# Reading an antibody interface on an ArsR family regulator

An arginine on the target's first helix offers a binder both a positive charge to pair with and a long flank to lean against. The target is an ArsR family transcriptional regulator from Acetobacteraceae, and the binder is an antibody Fv.

Target: MSSAVRRALLEDRRWFVLDAIAQMADRRLNADIILMILRNMGRPAGVDDIREDLEHLEREGCVTLERMNVSPGRSLWVATLTAEGLQVRDNTREVPGVALRRPL

Starting design: VH: EVQLVQSGAEVKKPGESLKISCKGSGYDFANSVIGWVRQMPGKGLEWMGMIFIALSLTRYSPSFQGQVTISADKSITTAYLQWSSLKASDTAMYYCARLQDLFDDDDDMPWGQGTLVTVSS VL: DIVMTQTPLSSPVTLGQPASISCRSSQSLVDSDGDNQLSWLQQRPGQPPRLLIYKGSNRLSGVPDRFSGSGAGTDFTLKISRVEAEDVGVYYCMQSDWLPLTFGGGTKVEIK

Structure prediction before any mutation:
Amino acid sequence: MSSAVRRALLEDRRWFVLDAIAQMADRRLNADIILMILRNMGRPAGVDDIREDLEHLEREGCVTLERMNVSPGRSLWVATLTAEGLQVRDNTREVPGVALRRPL
Amino acid sequence: EVQLVQSGAEVKKPGESLKISCKGSGYDFANSVIGWVRQMPGKGLEWMGMIFIALSLTRYSPSFQGQVTISADKSITTAYLQWSSLKASDTAMYYCARLQDLFDDDDDMPWGQGTLVTVSS
Amino acid sequence: DIVMTQTPLSSPVTLGQPASISCRSSQSLVDSDGDNQLSWLQQRPGQPPRLLIYKGSNRLSGVPDRFSGSGAGTDFTLKISRVEAEDVGVYYCMQSDWLPLTFGGGTKVEIK
Repeated sequence: MSSAVRRALLEDRRWFVLDAIAQMADRRLNADIILMILRNMGRPAGVDDIREDLEHLEREGCVTLERMNVSPGRSLWVATLTAEGLQVRDNTREVPGVALRRPL
Repeated sequence: EVQLVQSGAEVKKPGESLKISCKGSGYDFANSVIGWVRQMPGKGLEWMGMIFIALSLTRYSPSFQGQVTISADKSITTAYLQWSSLKASDTAMYYCARLQDLFDDDDDMPWGQGTLVTVSS
Repeated sequence: DIVMTQTPLSSPVTLGQPASISCRSSQSLVDSDGDNQLSWLQQRPGQPPRLLIYKGSNRLSGVPDRFSGSGAGTDFTLKISRVEAEDVGVYYCMQSDWLPLTFGGGTKVEIK
């Protein structure tokens, strides 16, 4: 896959990560549920892909992440949407690596 | 194997609308990224934009943003390129090509045969 | 936008002799995986383009081994070791590292 095409697909997926969190009443969602939502939309993704997306979104100020150890060798990541992240989801703010896309 | 068959040549007048098609064969077309490329008479290649067919996700070259619309119909495995109001400067050969598979299993880049569009008064 | 500069514009070649085509990009085409996002296309007279070389040097299956790609970063070369009659056409480099996708201006290969 060309990196230009891969970037375009990844940027769109990251918008949908924000959208999934934004639909929660408390703007908070764990990575495993985010992954399930994206897969139900027909997007091929693994847990490492979602974690990379969330780390990028955290670096851009769009989410905050809590990483909790639930058992030895297993952690739970919970993302909380920031005001800036909601602006990016709503297409009123632009950040690198996230698509410009309107909510339906 | 994806094969791309484009609609036939068009002769148009300035101001008319046009929609040309690129039909893929095989179920893998639905998971493809289809690009559109313009080649003006005697000139090189210009990328116009692309669509992830399964996602209806479009990206345009800045030179073509707002000038054309790229779309697809997944039920008939067809991508489209359309103009609302043609100009004489739109006279060119238009190619579609499969740039990528969403699953990235194939490095090939099949091209359609091209659609010649002639716009003259 | 990444500007792609091809030389020469025209390469008349005696049958059976080599041809060499240069492509330079305005910025590095190396992606985060270390791959050069540079392709070479061939357009025979009256035909659509076809892919020959991807990622700078990888020959697509079914492409004759007289075609080879080399180079990295910003400087790339397509070589045809012994030009045959069916090699007549225009050759383009294309970068796929960043949108918009951009092409070189093309190099016409012809038999003299």

Antibody residues carry H: or L: for the heavy or light chain and are numbered sequentially along each; target residues, like that arginine, R7, have no prefix. Every structure and binding change here is computed, not measured. Each mutant is made from the working design, the best so far, and replaces it only if superior.

## The light chain beside the first helix

Problem: L:Q37 lies against S2 and S3 and hydrogen-bonds to the S3 backbone. What does L:Q37M do?

Solution: Predicted binding is about the same. Methionine keeps only the S2 contact, so the hydrogen bond seems dispensable.

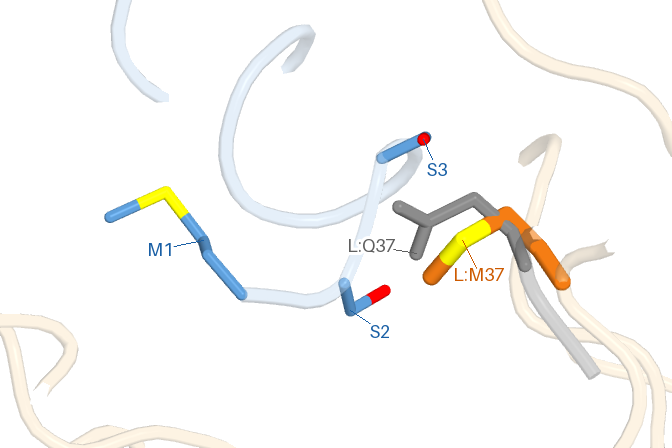
L:Q37M near M1, S2 and S3, with the old side chain gray, the new one orange and target residues blue. Each close-up shows one of several predicted models, with close polar atoms joined by dashes; the description keeps to bonds found in a majority of the models.

Problem: What if L:Q37Y puts a ring beside those serines?

Solution: The score again holds level. Tyrosine touches M1 through S3 and hydrogen-bonds to R6, and L:D31 gains a salt bridge to R7, while H:Q100 leaves S2. Added contacts need not mean tighter predicted binding.

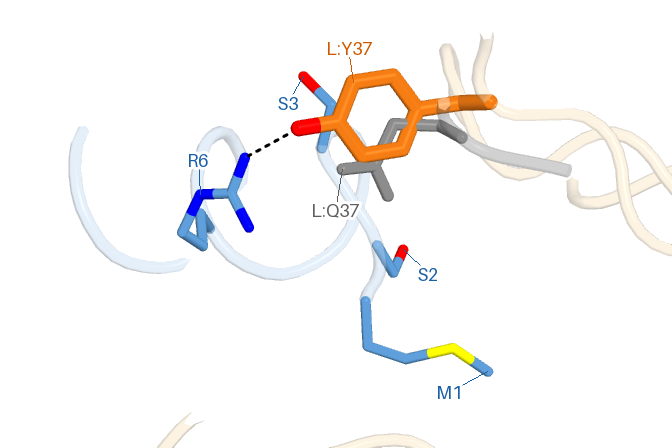
L:Q37Y with target M1, S2, S3 and R6.

Problem: H:D101 has no consistent target partner, and L:L101 only grazes A4. How does H:D101T/L:L101G fare?

Solution: It is predicted to impair binding severely, and the complex cannot be modelled reliably. Either residue may support its loop's shape, but the pair leaves the cause open.

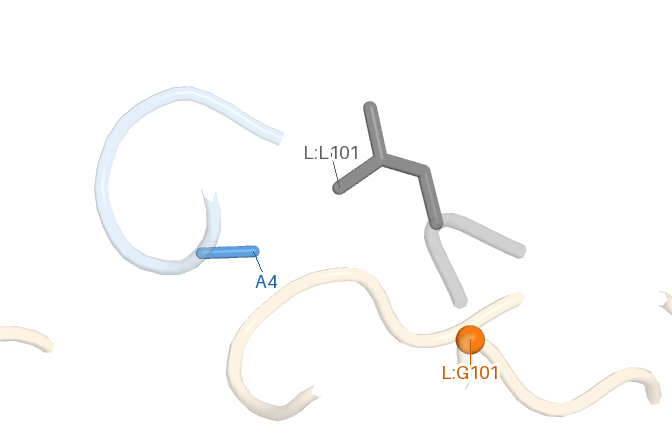
L:L101G with target A4.

Problem: L:D97 hydrogen-bonds with S3, A4 and R7 and forms a salt bridge with R7. What follows from L:D97L?

Solution: The substitution is computed to be roughly neutral. Leucine retains just the backbone bond to R7, and L:D33 loses its salt bridge to R6. A new bond from the L:S96 backbone to S2 may partly compensate.

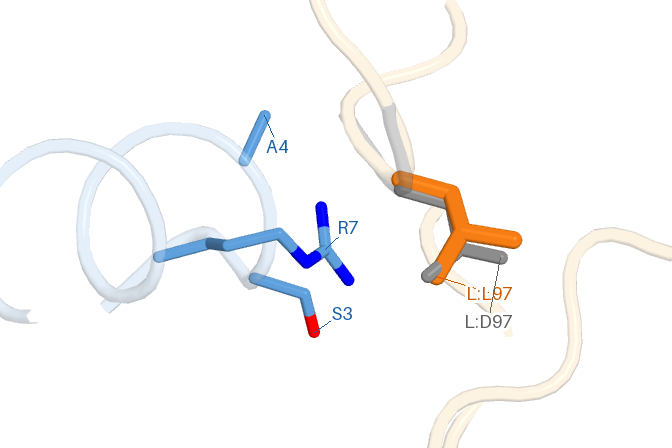
L:D97L with target S3, A4 and R7.

## CDR-H3 at the amino terminus

Problem: H:Q100 rests against M1, S2 and V5. What happens when H:Q100E turns its amide into an acid?

Solution: The mutant is predicted to bind more tightly and becomes the working design. Glutamate preserves the packing and adds hydrogen bonds to the side chain and backbone of S2. Similar in size but a stronger acceptor, it probably suits the donors at this end of the target.

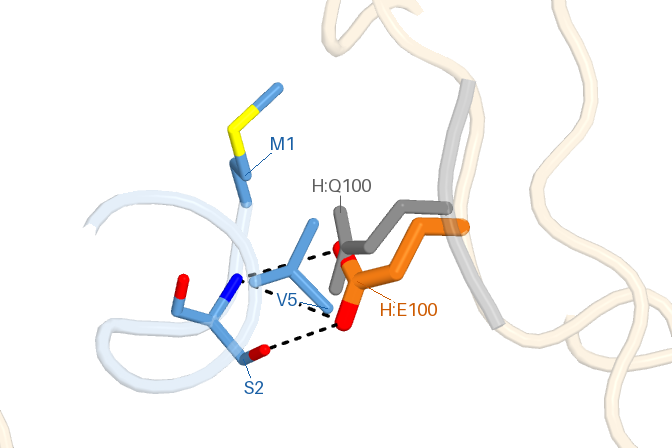
H:Q100E with target M1, S2 and V5.

## CDR-H2 and CDR-L3 along the helix

Problem: H:L57 touches D12, while L:D97 still engages S3, A4 and R7. What comes of H:L57V/L:D97G?

Solution: The pair is inferior by the score. Valine still reaches D12, but glycine keeps only the backbone bond to R7. Lost polar contacts or a looser loop could be responsible, though neither substitution is tested alone.

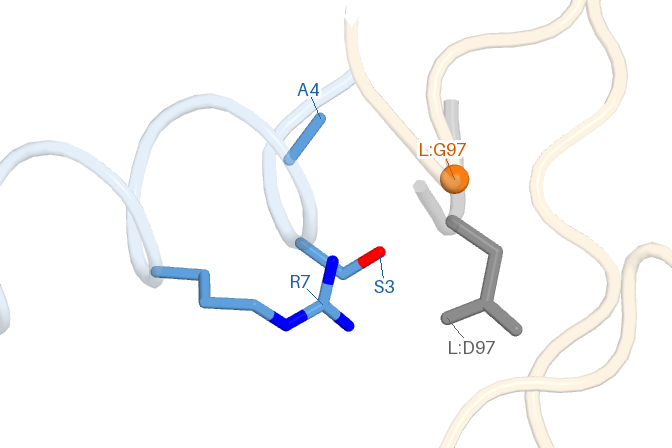
L:D97G with target S3, A4 and R7.

Problem: And if L:D97V alone replaces that partner of R7?

Solution: Binding is predicted to weaken. Valine holds only the backbone bond to R7, and L:Q37 loses its bond to S3. Leucine gives up the same salt bridge without penalty in the earlier background, so valine's branching near the backbone, or the changed background, may matter more than charge.

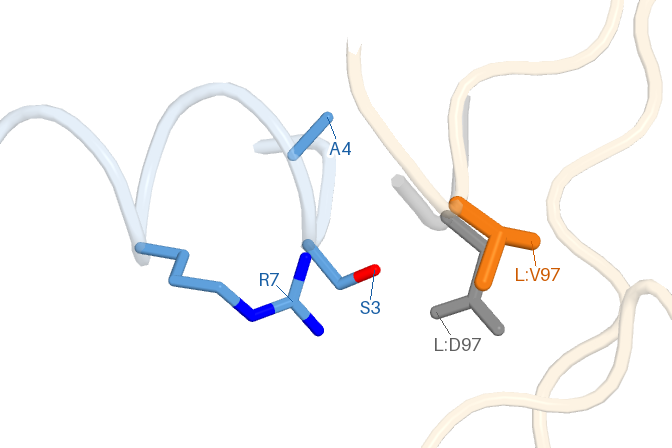
L:D97V with target S3, A4 and R7.

Problem: H:L55 leans on R43, and L:L99 on A4. Where does H:L55Y/L:L99I lead?

Solution: It ties with the working design by the score. Tyrosine adds L9 to the R43 contact, while isoleucine merely brushes A4 and A8. A gain and a loss may cancel.

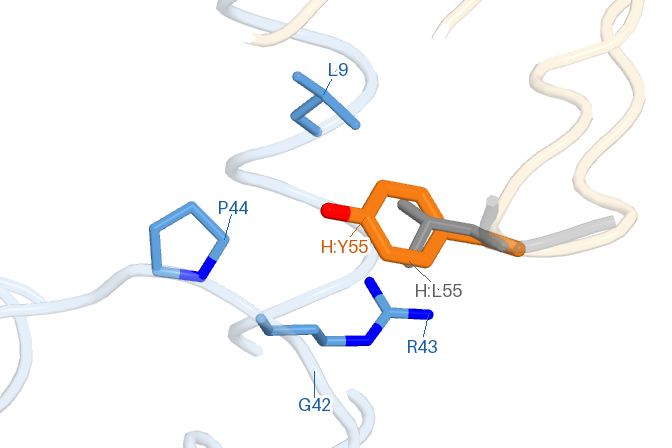
H:L55Y with target L9, G42, R43 and P44.

## The third loops of both chains

Problem: H:L102 now contacts L9. What is the effect of H:L102K?

Solution: It is computed to be unfavorable. Lysine shifts to M1 and H:F52 loses V5 and A8, although contacts appear elsewhere, including an H:R59 salt bridge to E11. A charge plausibly fits poorly among these nonpolar side chains.

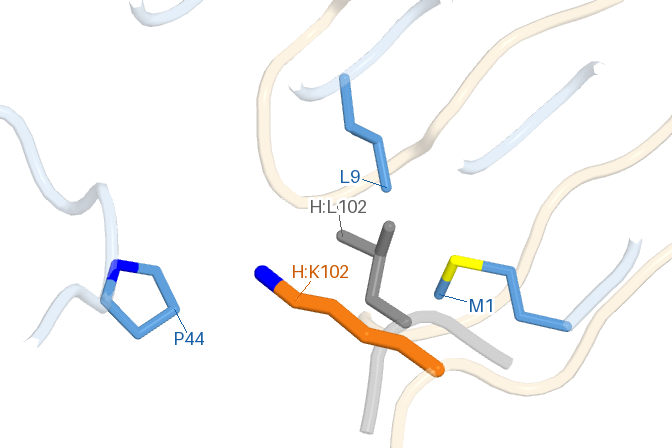
H:L102K with target M1, L9 and P44.

Problem: L:S96 shares a backbone hydrogen bond with A4. How does the interface take L:S96I?

Solution: The mutant is predicted to bind more weakly. Isoleucine keeps that bond, adds one to the S3 backbone and touches S2; meanwhile S3 gains a bond to L:D31 and loses one to the L:D97 backbone. These contacts do not explain the decline.

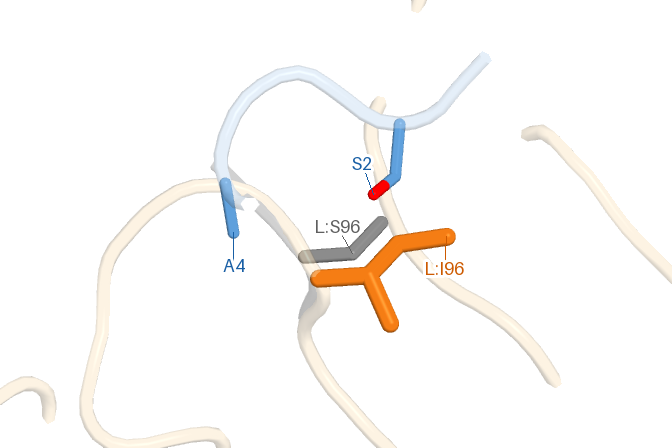
L:S96I with target S2 and A4.

## Both flanks of the helix

Problem: H:F52 covers V5, A8 and L9, and L:Q37 sits against S2 and S3. What does H:F52I/L:Q37E bring?

Solution: The pair is predicted to improve binding, and both are carried forward. Isoleucine touches only L9, H:V33 meets V5, and H:L55 leaves R43. Glutamate adds a hydrogen bond to S3, which loses its bond to the L:D97 backbone. Either the repacking or the new bond could account for the gain.

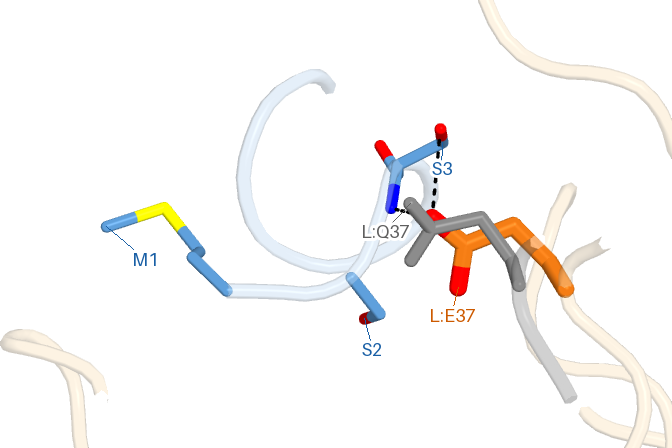
L:Q37E with target M1, S2 and S3.

Problem: In this setting H:L102 lies against M1. What does H:L102K do here?

Solution: Once more it is inferior by the score. Lysine finds no lasting partner, H:V33 leaves V5, and L:E37 loses a bond to S3, although H:E100 regains M1. The positive amino terminus nearby may disfavor another cation.

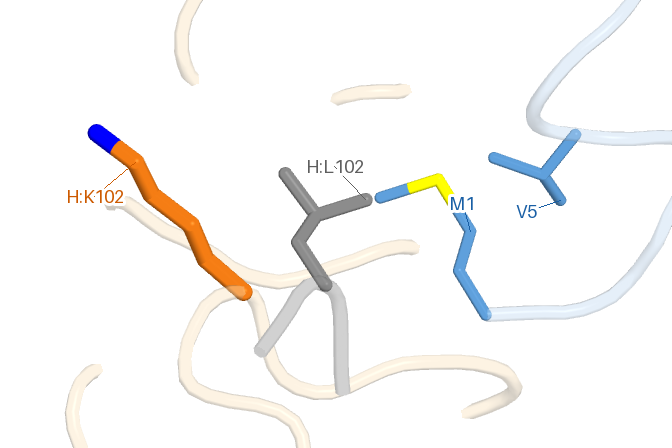
H:L102K with target M1 and V5.

Problem: L:W98 lies along R7. What about L:W98R?

Solution: Predicted binding hardly changes. Arginine still rests against R7 despite their like charges, perhaps because solvent screens the repulsion.

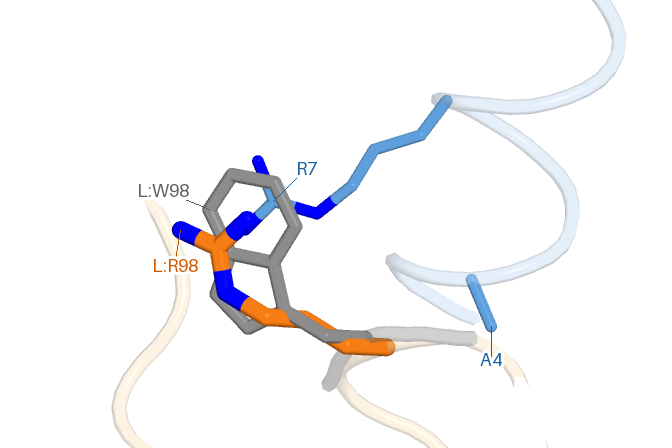
L:W98R with target A4 and R7.

## The heavy-chain face

Problem: H:L57 contacts D12, and H:E100 hydrogen-bonds to S2 and touches V5. What results from H:L57Y/H:E100M?

Solution: The pair is computed to be strongly unfavorable, and no trustworthy bound arrangement emerges. Methionine cannot reproduce the carboxylate's bonds, and tyrosine may crowd its surroundings, but their shares cannot be separated.

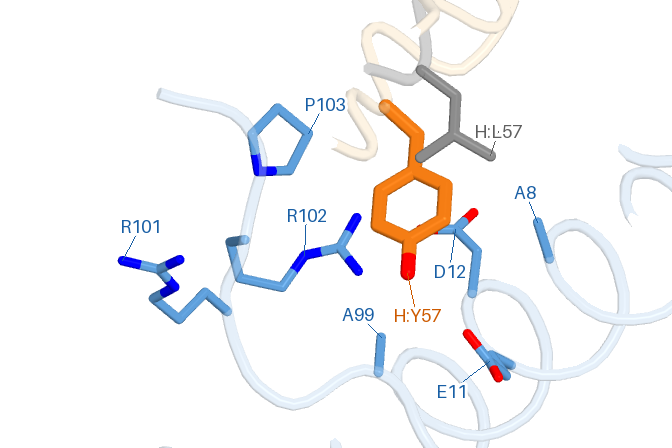
H:L57Y with target residues including A8, E11, D12 and R101.

Problem: H:A54 makes no regular contact with the target. What does H:A54L change?

Solution: This mutant is superior by the score and becomes the working design. Leucine lightly meets G42 and P44, and its neighbor H:L55 regains R43. The larger side chain may help seat CDR-H2 against this target loop.

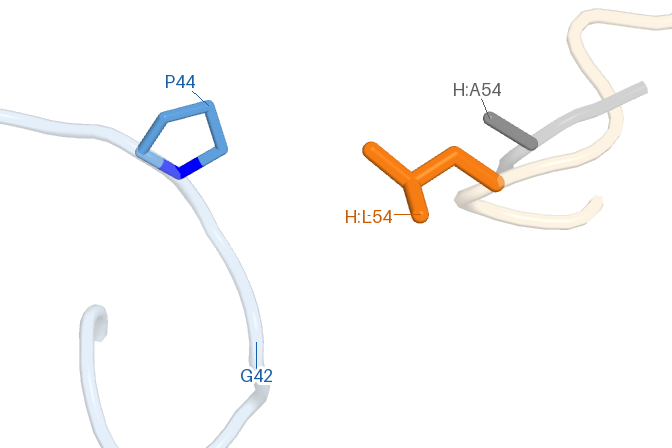
H:A54L with target G42 and P44.

Problem: H:L102 still touches M1. How does H:L102W compare?

Solution: It is predicted to impair binding. Tryptophan keeps M1, but L:D31 and L:E37 lose hydrogen bonds to S3. Its bulk may nudge the target's terminus out of place.

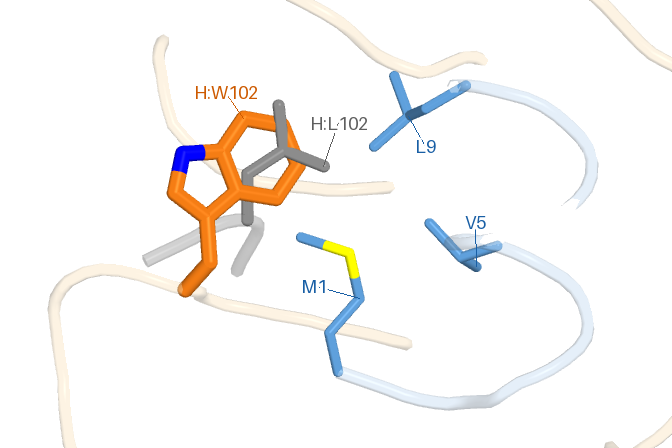
H:L102W with target M1, V5 and L9.

## The light chain around S3 and A4

Problem: L:L101 just reaches A4. What happens with L:L101I?

Solution: The score is essentially unchanged. Isoleucine has no persistent target contact, suggesting that the brush with A4 contributes little.

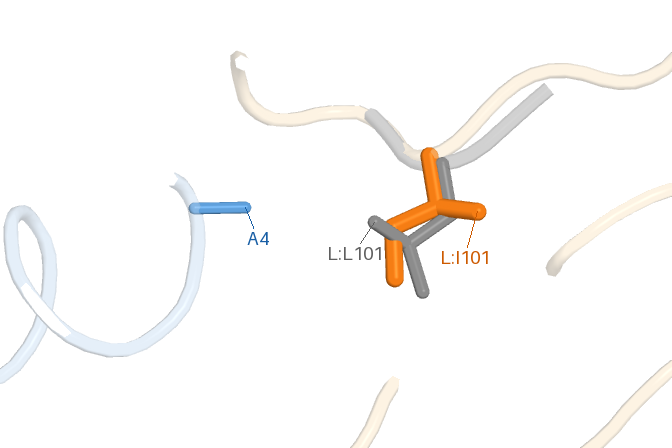
L:L101I with target A4.

Problem: L:E37 touches S2 and bonds to both the side chain and backbone of S3. What does the reversal L:E37Q do?

Solution: It is computed to be about neutral, so glutamate stays. Glutamine loses only the bond to the S3 side chain. This hints that H:F52I drives the earlier paired gain, though it is never tested alone.

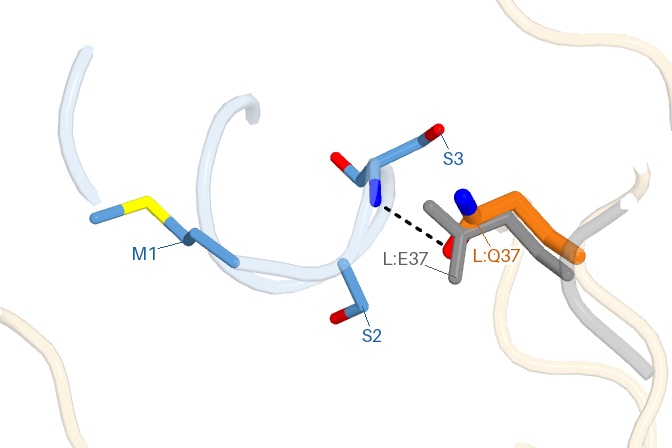
L:E37Q with target M1, S2 and S3.

## The whole interface

The best design carries H:F52I/H:A54L/H:Q100E/L:Q37E. It is predicted to bind far more tightly than the start, with moderate confidence in the modelled interface.

Final design: VH: EVQLVQSGAEVKKPGESLKISCKGSGYDFANSVIGWVRQMPGKGLEWMGMIIILLSLTRYSPSFQGQVTISADKSITTAYLQWSSLKASDTAMYYCARLEDLFDDDDDMPWGQGTLVTVSS VL: DIVMTQTPLSSPVTLGQPASISCRSSQSLVDSDGDNELSWLQQRPGQPPRLLIYKGSNRLSGVPDRFSGSGAGTDFTLKISRVEAEDVGVYYCMQSDWLPLTFGGGTKVEIK

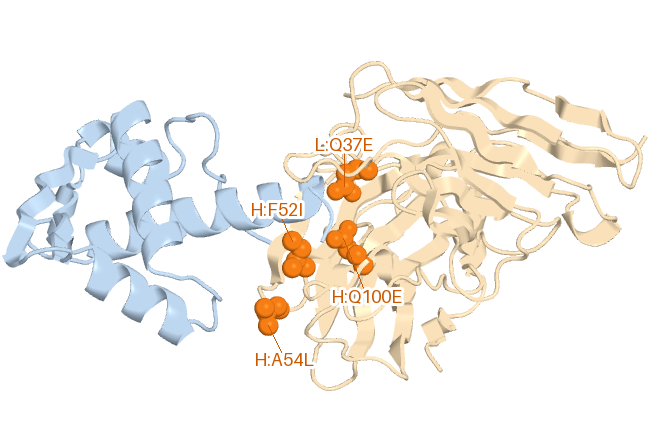
The final complex, with the target pale blue, the binder pale orange and side chains that differ from the start as orange spheres.

What does this target want? The predictions favor polar contacts at its amino terminus, most clearly glutamate at H:100 bonding to S2. Beside that, they favor medium-sized nonpolar side chains: leucine at H:102 against M1, leucine at H:54 near G42 and P44, and probably isoleucine at H:52 against L9.

On the light chain, L:S96 and L:D97 hold the start of the helix, largely through backbone bonds. Serine is preferred to isoleucine at L:96, while aspartate or, in the starting background, leucine serves at L:97. Positions L:37 and L:98 tolerate quite different chemistry.

The predictions argue against lysine or tryptophan at H:102 and valine at L:97. They also disfavor H:L57V/L:D97G and, most strongly, H:L57Y/H:E100M and H:D101T/L:L101G, the last a warning that residues with almost no target contact can still matter.